Side-chain changes in a nanobody against ribonuclease P subunit Rpr2

The target is ribonuclease P protein subunit Rpr2 from Schizosaccharomyces: MSTKSKDQHARVSYLYQASQLLFRNVQEPTLSRHYISTAKDVSQKSVMRIHPDIKRTICKGCNSLLVPGKSCSIRFEEPSRKNPSIDRVLWICKKCAFKKRFSDKSC

The starting nanobody, numbered sequentially along the chain, is: QVQLVESGGGLVQAGGSLRLSCAASGRTDSINSMGWFRQAPGKEREFVAVVFWIYGSTDYAHSVKGRFTISRDNAKNTVYLQMNSLKPEDTAVYYCAVLVFLSYYRALYYWGQGTQVTVSS

In silico complex, binder last:
């Protein structure tokens, strides 16, 4: 990993951690979203991947951190004919209504 | 794999209290959050409470806020739900749930078998 690439990974990690603190501890959701947006810009300009665990906690529609009971609501979606063996848990962003789906199948 | 063992359900009069517990075993090093859902007869399963594992923060459905308290014991990988001021509307099967982050960009919910809570008027 190049020195430039290491610096950009550190910037993305810092921005994500700061976003968490701003949302959870300072209760500044607008600034939290801005930090997430900046982290995505840095990632795109550097052609780097954001870790999937981080991406799973970000609303794709508005860059809010997804925190059940605060920034998103949780709903259970019944199995369908398309997915009869899979129950689904939805995290629905309260700001923009984007739906993040999680599988609940155990293997 | 993660296995969940629930306990603590039962029959209680309105205004009473119950404490549910749920212990997680198996691949517990990647837990994001643990919590509780419930399902009353003829209704969809609904969110009740959650605790985030790393940060320890909690959240609740509006219908139970102020009456229910979720807590955890890190050493035992166990979550508890203290249910006070119980109402007949709280009657449901309560399911423990854990969200686990796995390799290959997978995140999965695992469920317990459920424990019945019945609140009589």
């Amino acid at each position: 990993m190049s020195t430039k690439s290491k610096d950009q990974h550190a910037r993305v990690s810092y921005l994500y951690q700061a976003s968490q603190l701003l949302f959870r501890n300072v209760q500044e959701p607008t600034l939290s979203r801005h930090y997430i947006s900046t982290a995505k810009d840095v990632s795109q300009k550097s052609v780097m991947r954001i870790h999937p665990d981080i991406k799973r906690t970000i609303c794709k529609g508005c860059n809010s951190l997804l925190v059940p009971g605060k920034s998103c609501s949780i709903r259970f979606e019944e199995p369908s004919r398309k997915n009869p063996s899979i129950d689904r848990v939805l995290w629905i962003c309260k700001k923009c209504a984007f739906k993040k789906r999680f599988s609940d199948k155990s293997c | 794999q993660v296995q969940l063992v629930e306990s603590g359900g039962g029959l209680v009069q309105a205004g009473g209290s119950l404490r549910l517990s749920c212990a997680a075993s198996g691949r517990t090093d990647s837990i994001n959050s643990m919590g509780w859902f419930r399902q009353a007869p003829g209704k969809e399963r609904e969110f009740v409470a959650v605790v985030f594992w790393i940060y320890g923060s909690t959240d609740y459905a509006h219908s139970v806020k102020g009456r229910f308290t979720i807590s955890r014991d890190n050493a035992k990988n166990t979550v508890y739900l203290q249910m006070n001021s119980l109402k007949p509307e709280d009657t449901a099967v309560y399911y423990c749930a854990v969200l686990v982050f796995l390799s290959y960009y997978r995140a999965l919910y695992y469920w317990g078998q459920g424990t019945q809570v019945t609140v009589s008027s």

All structures and outcomes here are computed predictions, and none has been measured.

The first candidate combines Asp59→Asn in CDR2 with Phe101→Pro, Arg106→Asn and Tyr109→Phe in CDR3. It ranks far worse than the start, with no reliable docking. Binder Tyr109 originally lies against target Val89, Phe102 and Asp104, hydrogen-bonds to Trp91 and pairs its backbone with target Ser103. Phenylalanine lacks its hydroxyl, and proline may distort the loop beside target Asp53 and Arg56, but the effects cannot be separated.

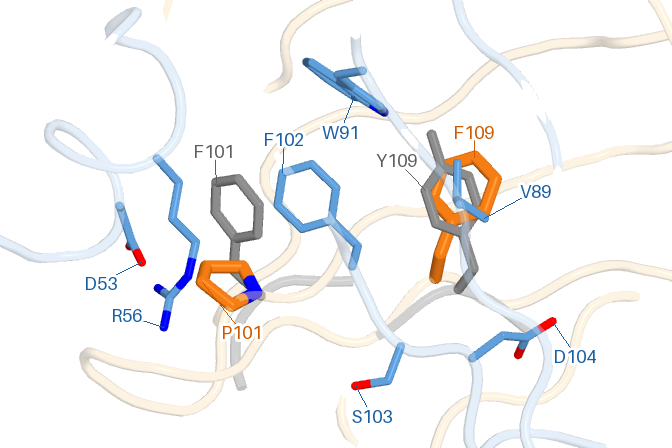
Tyr109→Phe and Phe101→Pro near target Asp53, Arg56, Trp91 and Phe102, with old side chains gray, new ones orange and target residues blue. Throughout, dashed lines are the polar contacts of just the one model drawn; a bond that most other predictions lack is treated as absent in the text.

Asp59→Leu with Phe101→Tyr ranks worse than the start. Binder Asp59 rests on the target's Pro68–Lys70 loop, and Phe101 on Asp53 and Arg56. Leucine removes a polar group and tyrosine adds bulk, though without a trustworthy pose neither can be blamed.

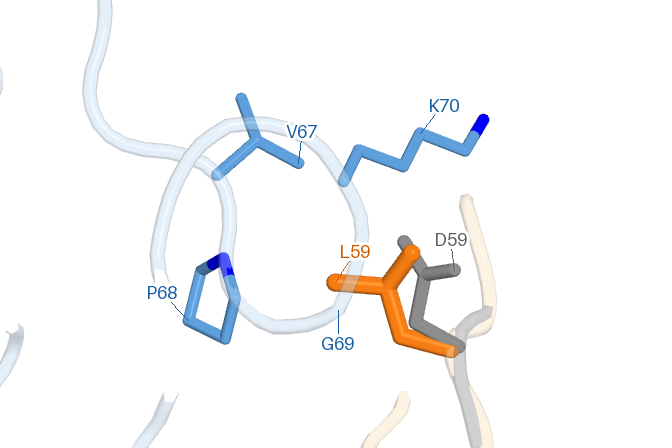
Asp59→Leu laid onto the earlier pose, beside target Pro68, Gly69 and Lys70.

Leu108→Glu and Tyr109→Phe together are predicted to weaken binding greatly. Binder Leu108 sits against target Ser103, so glutamate could bring a negative charge near target Asp104, just as its neighbor loses a hydroxyl. No dependable complex emerges to test that idea.

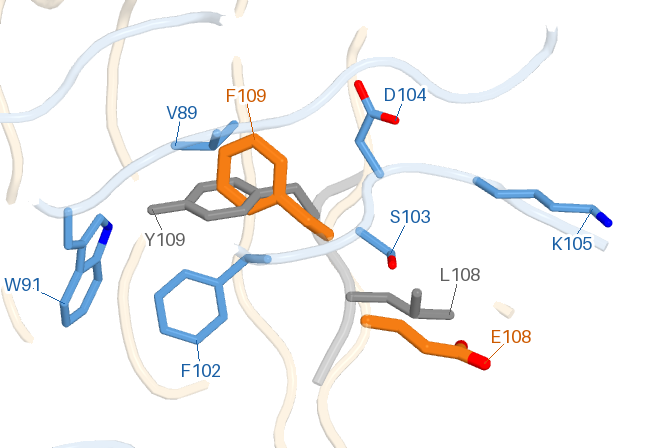
Tyr109→Phe and Leu108→Glu laid onto the earlier pose, near target Trp91, Ser103 and Asp104.

Next come Arg106→Lys, Ala107→Val, Leu108→Ile and Tyr109→Ile, which rank far worse and leave the docking uncertain. Binder Ala107 fits against target Arg56 and Phe102, where valine may be crowded. Isoleucine at 109 remains hydrophobic but offers neither a flat ring nor a hydroxyl.

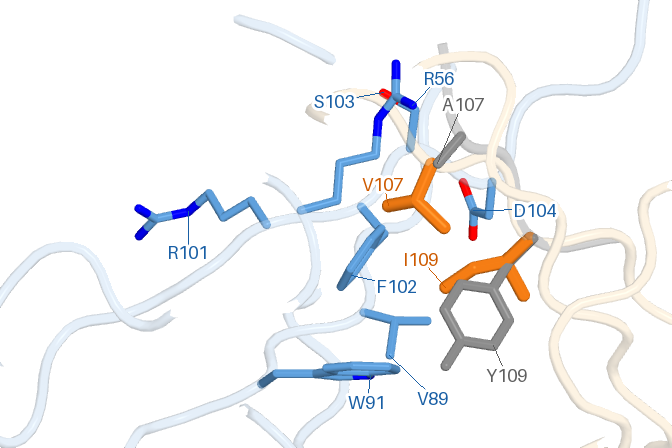
Tyr109→Ile and Ala107→Val laid onto the earlier pose, near target Arg56, Trp91 and Phe102.

The candidate with Phe52→Tyr, Tyr55→Gly, Leu99→Phe and Tyr110→Phe also ranks far worse. In the start, these binder residues touch target Pro68, Gln20, the Trp91/Phe102 pair and Ser106, respectively. Glycine removes a side chain while the changes at 52 and 99 need more room, and the model finds no convincing fit.

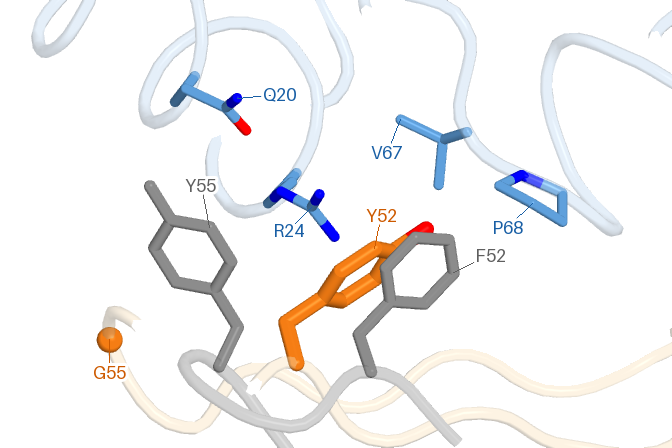
Phe52→Tyr and Tyr55→Gly near target Gln20, Arg24 and Pro68.

With Ser57→Ala, Phe101→Val, Leu108→Gly and Tyr109→Thr, predicted binding is much weaker. Alanine cannot reproduce binder Ser57's hydrogen bond to target Arg24, and the other changes shrink CDR3's contact residues. Those combined losses could explain why the nanobody has no clear placement.

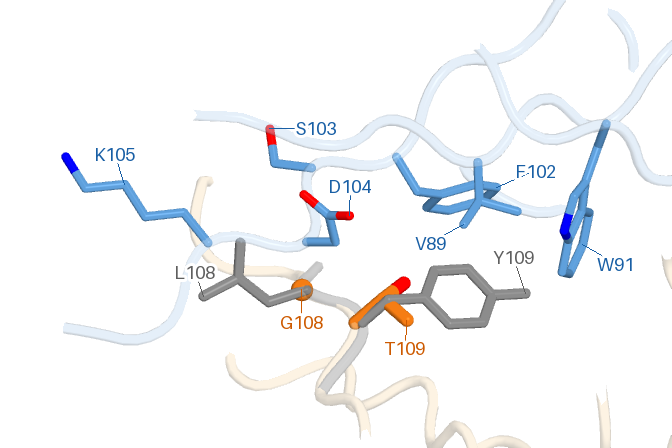
Tyr109→Thr and Leu108→Gly laid onto the earlier pose, near target Trp91, Phe102 and Ser103.

Asp29→Ser in CDR1, together with Leu102→Pro, Arg106→Gly and Tyr109→Phe, ranks far worse, again without a settled pose. Binder Asp29 and Leu102 have no lasting target contact, and Arg106 only grazes target Arg56. That casts suspicion on the missing tyrosine hydroxyl, although proline and glycine could equally upset the loop's shape.

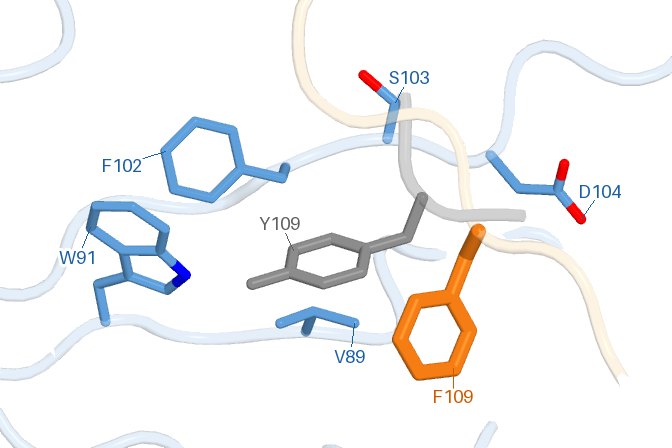
Tyr109→Phe near target Val89, Trp91, Phe102 and Asp104.

Val50→Leu, Tyr55→Ile, Asp59→Asn and Phe101→Met are predicted to strengthen binding greatly, and all four pass into the new running best. Where binder Val50 only brushed target Pro68, the longer leucine reaches both Pro68 and Trp91. Ile55 lies on target Tyr16, whereas the tyrosine met Gln20. Asn59 keeps Pro68 and gains a hydrogen bond to target Arg24, and Met101 trades Asp53 for Pro52 while keeping Arg56.

Binder Phe52 also gains target Thr57 and Trp91, and framework Phe37 gains Phe76, though Leu99 loses Trp91. This suggests that CDR2 seats more snugly. No single change earns the credit, and Asp59→Asn also appears in the first candidate.

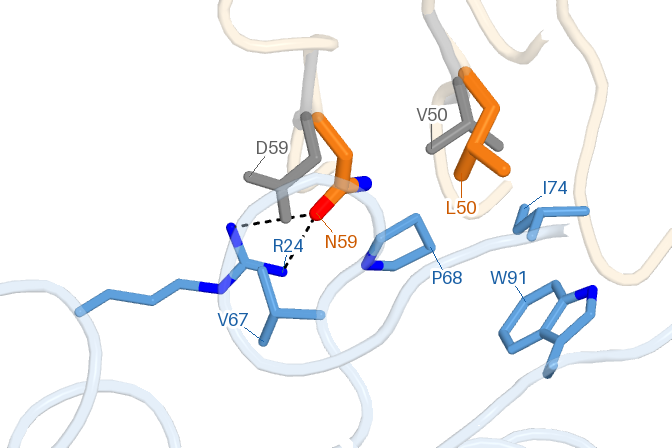
Asp59→Asn and Val50→Leu near target Arg24, Pro68 and Trp91, with the old binder laid onto the new pose.

On that background, Met101→Asn with Leu108→Asn ranks better and becomes the running best. Binder Asn101 exchanges methionine's packing for a hydrogen bond to target Asp53, whose carboxylate is a natural partner for an amide. Asn108 touches only target Ser103, while leucine had also reached Asp104 and Lys105. Binder Asn32 now bonds to Asp53 too, and binder Ser103 makes a backbone hydrogen bond with target Arg56. These polar gains plausibly outweigh the lost packing.

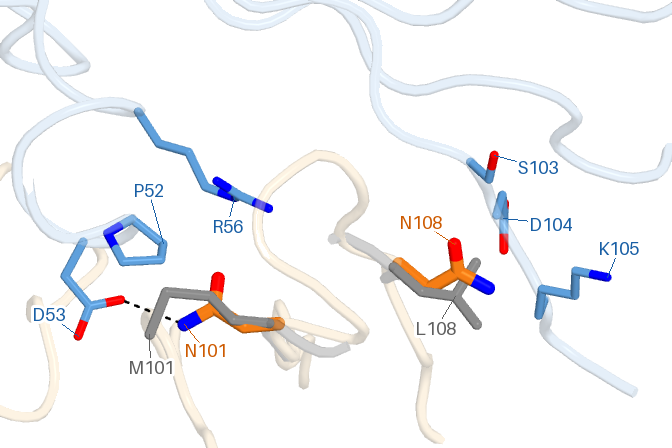
Leu108→Asn and Met101→Asn near target Asp53, Arg56 and Ser103.

Asn59→Asp, Asn101→Phe, Arg106→Glu and Tyr109→Phe rank far worse than the running best, and no credible pose remains. Phenylalanine side chains cannot supply the hydrogen bonds to target Asp53 and Trp91. Binder Arg106 bonds to target Arg56 through the backbone, which glutamate could in principle preserve, so its role is unclear.

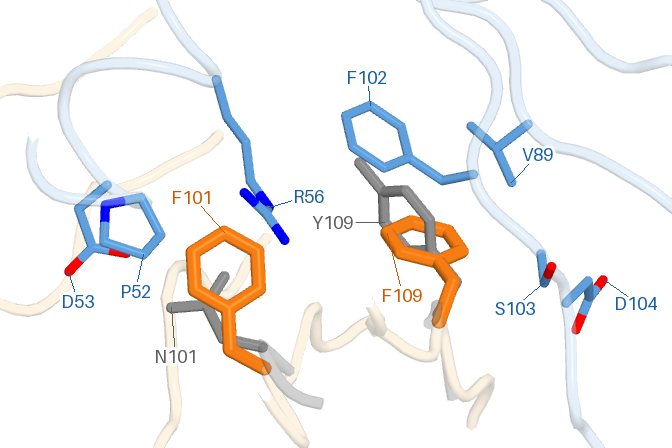
Tyr109→Phe and Asn101→Phe laid onto the earlier pose, near target Asp53, Arg56 and Phe102.

Pairing Phe52→Trp with Asn108→Leu is predicted to weaken binding. The larger ring keeps target Thr57 and Trp91 but loses Pro68, and binder Ile55 comes away from target Tyr16. Leu108 regains target Asp104 and Lys105, while binder Lys65 ends up near the like-charged target Lys70. Extra contact at 108 apparently cannot offset a poorer CDR2 fit.

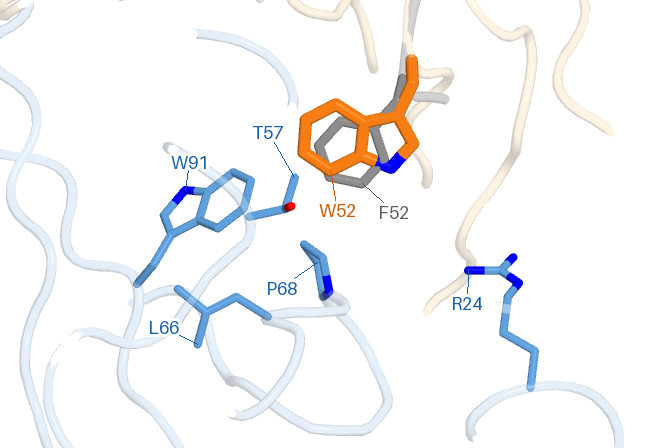
Phe52→Trp near target Thr57, Pro68 and Trp91.

Asn32→Lys, Asn59→Gly, Ala107→Asp and Tyr109→Val rank far worse, and the nanobody docks differently. The hydrogen bonds from binder positions 32, 59 and 109 to target Asp53, Arg24 and Trp91 vanish. Val109 lands on target Tyr14, and the other new residues make only glancing contacts, suggesting that too many anchors are gone to hold the original arrangement.

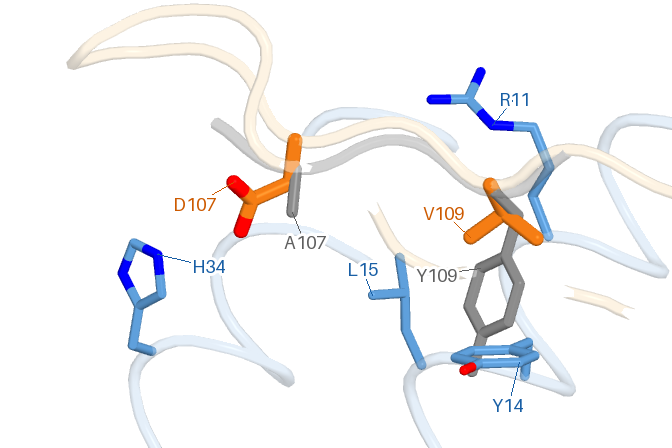
Tyr109→Val and Ala107→Asp near target Arg11 and Tyr14, with the old binder laid onto the new pose.

The combination of Asn32→Arg and Asn108→His ranks worse. Locally it looks attractive: binder Arg32 forms a salt bridge with target Asp53, and His108 hydrogen-bonds to target Ser103 while reaching Asp104 and Lys105. However, binder Ile55 again leaves Tyr16, and Lys65 nears target Lys70. The larger side chains may shift the whole nanobody, but the contacts do not settle the cause.

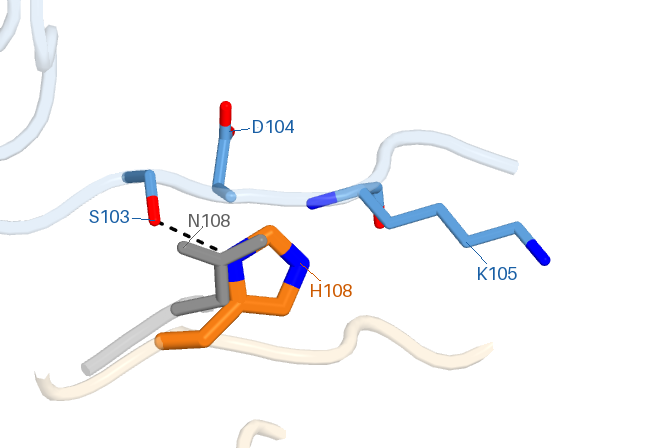
Asn108→His beside target Ser103, Asp104 and Lys105.

For Leu50→Phe, Tyr104→Arg, Asn108→Asp and Tyr110→Phe, the prediction is much weaker binding. Binder Tyr104 lies against target Arg49, Pro52 and Lys55 and hydrogen-bonds to the backbone of Ile50. Arginine gives up most of this and sets a positive charge beside Arg49, a likely penalty. Binder Phe50 and Phe52 both lose Pro68, and the new contacts of Asp108 and Phe110 with target Lys105 do not compensate.

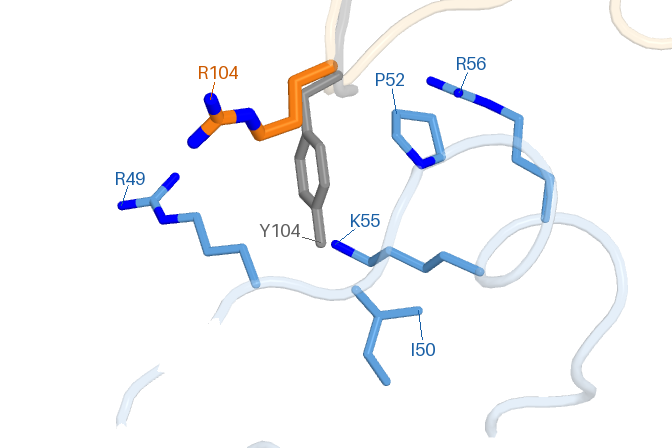
Tyr104→Arg near target Arg49, Ile50, Pro52 and Lys55.

Thr58→Tyr with Ala107→Ser ranks about the same, so neither is carried forward. Binder Ser107 adds a hydrogen bond to target Arg56 but loses alanine's contact with Phe102. Tyr58 merely skims target Arg24, where threonine made a backbone hydrogen bond. The gains and losses may simply cancel.

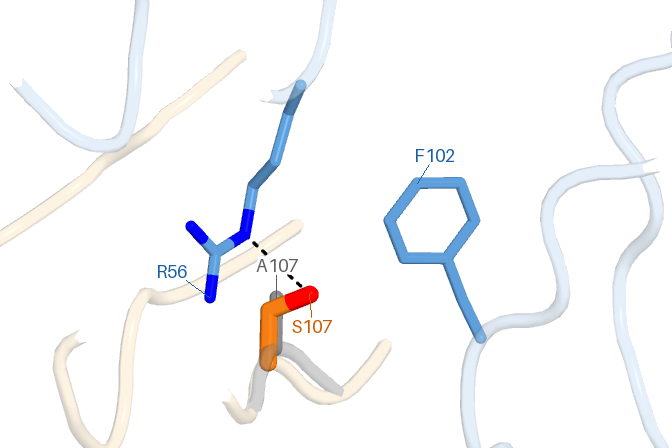
Ala107→Ser beside target Arg56 and Phe102.

Leu99→Lys with Tyr109→Ala ranks far worse and yields no reliable complex. Both original binder residues cover target Phe102. Lysine brings charge to that hydrophobic patch and alanine removes the ring, so either could be responsible.

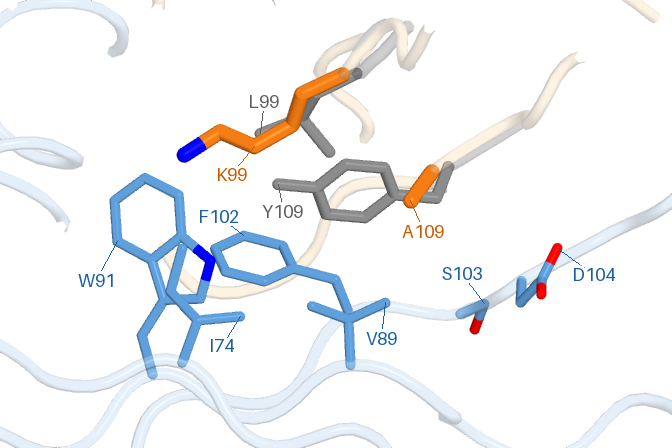
Tyr109→Ala and Leu99→Lys near target Val89, Trp91 and Phe102.

The best design overall carries Val50→Leu, Tyr55→Ile, Asp59→Asn, Phe101→Asn and Leu108→Asn. It ranks far better than the start, and its sequence is: QVQLVESGGGLVQAGGSLRLSCAASGRTDSINSMGWFRQAPGKEREFVALVFWIIGSTNYAHSVKGRFTISRDNAKNTVYLQMNSLKPEDTAVYYCAVLVNLSYYRANYYWGQGTQVTVSS

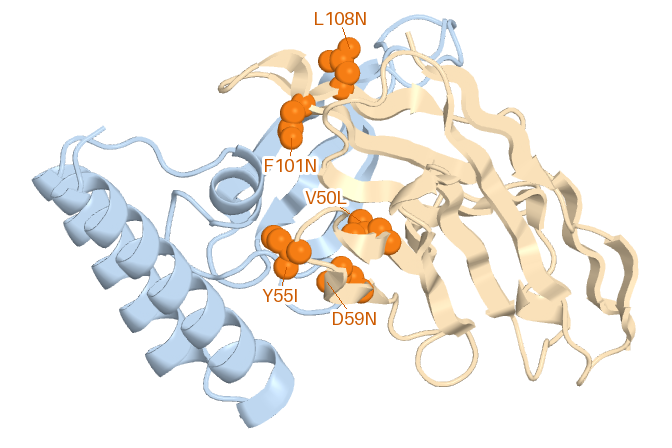
The final complex, with the target pale blue, the binder pale orange and side chains that differ from the start as orange spheres.

The predictions favor hydrophobic cover for the target's strands. Binder Phe37, Phe47 and Trp111 cover target Ile74 and Phe76 between them, Leu99 and a small residue at 107 meet Phe102, and Tyr109 combines packing with hydrogen bonds to Trp91 and target Ser103. Every candidate replacing Tyr109 ranks far worse, though each carries other changes too. In CDR2, the favored set is Leu50 and Phe52 at target Pro68, with Ile55 at Tyr16.

At the charged patches, the predictions favor neutral polar partners: binder Ser57 and Asn59 for target Arg24, Asn32 and Asn101 for Asp53, and Tyr104 along Arg49 to Lys55. CDR3 also needs to keep its backbone bonds to target Arg56, and a compact asparagine suits position 108. Treat bigger rings at 50 or 52, positive charge at 99 or 104, and proline or glycine in CDR3 as risks, since they appear only in combinations that rank worse.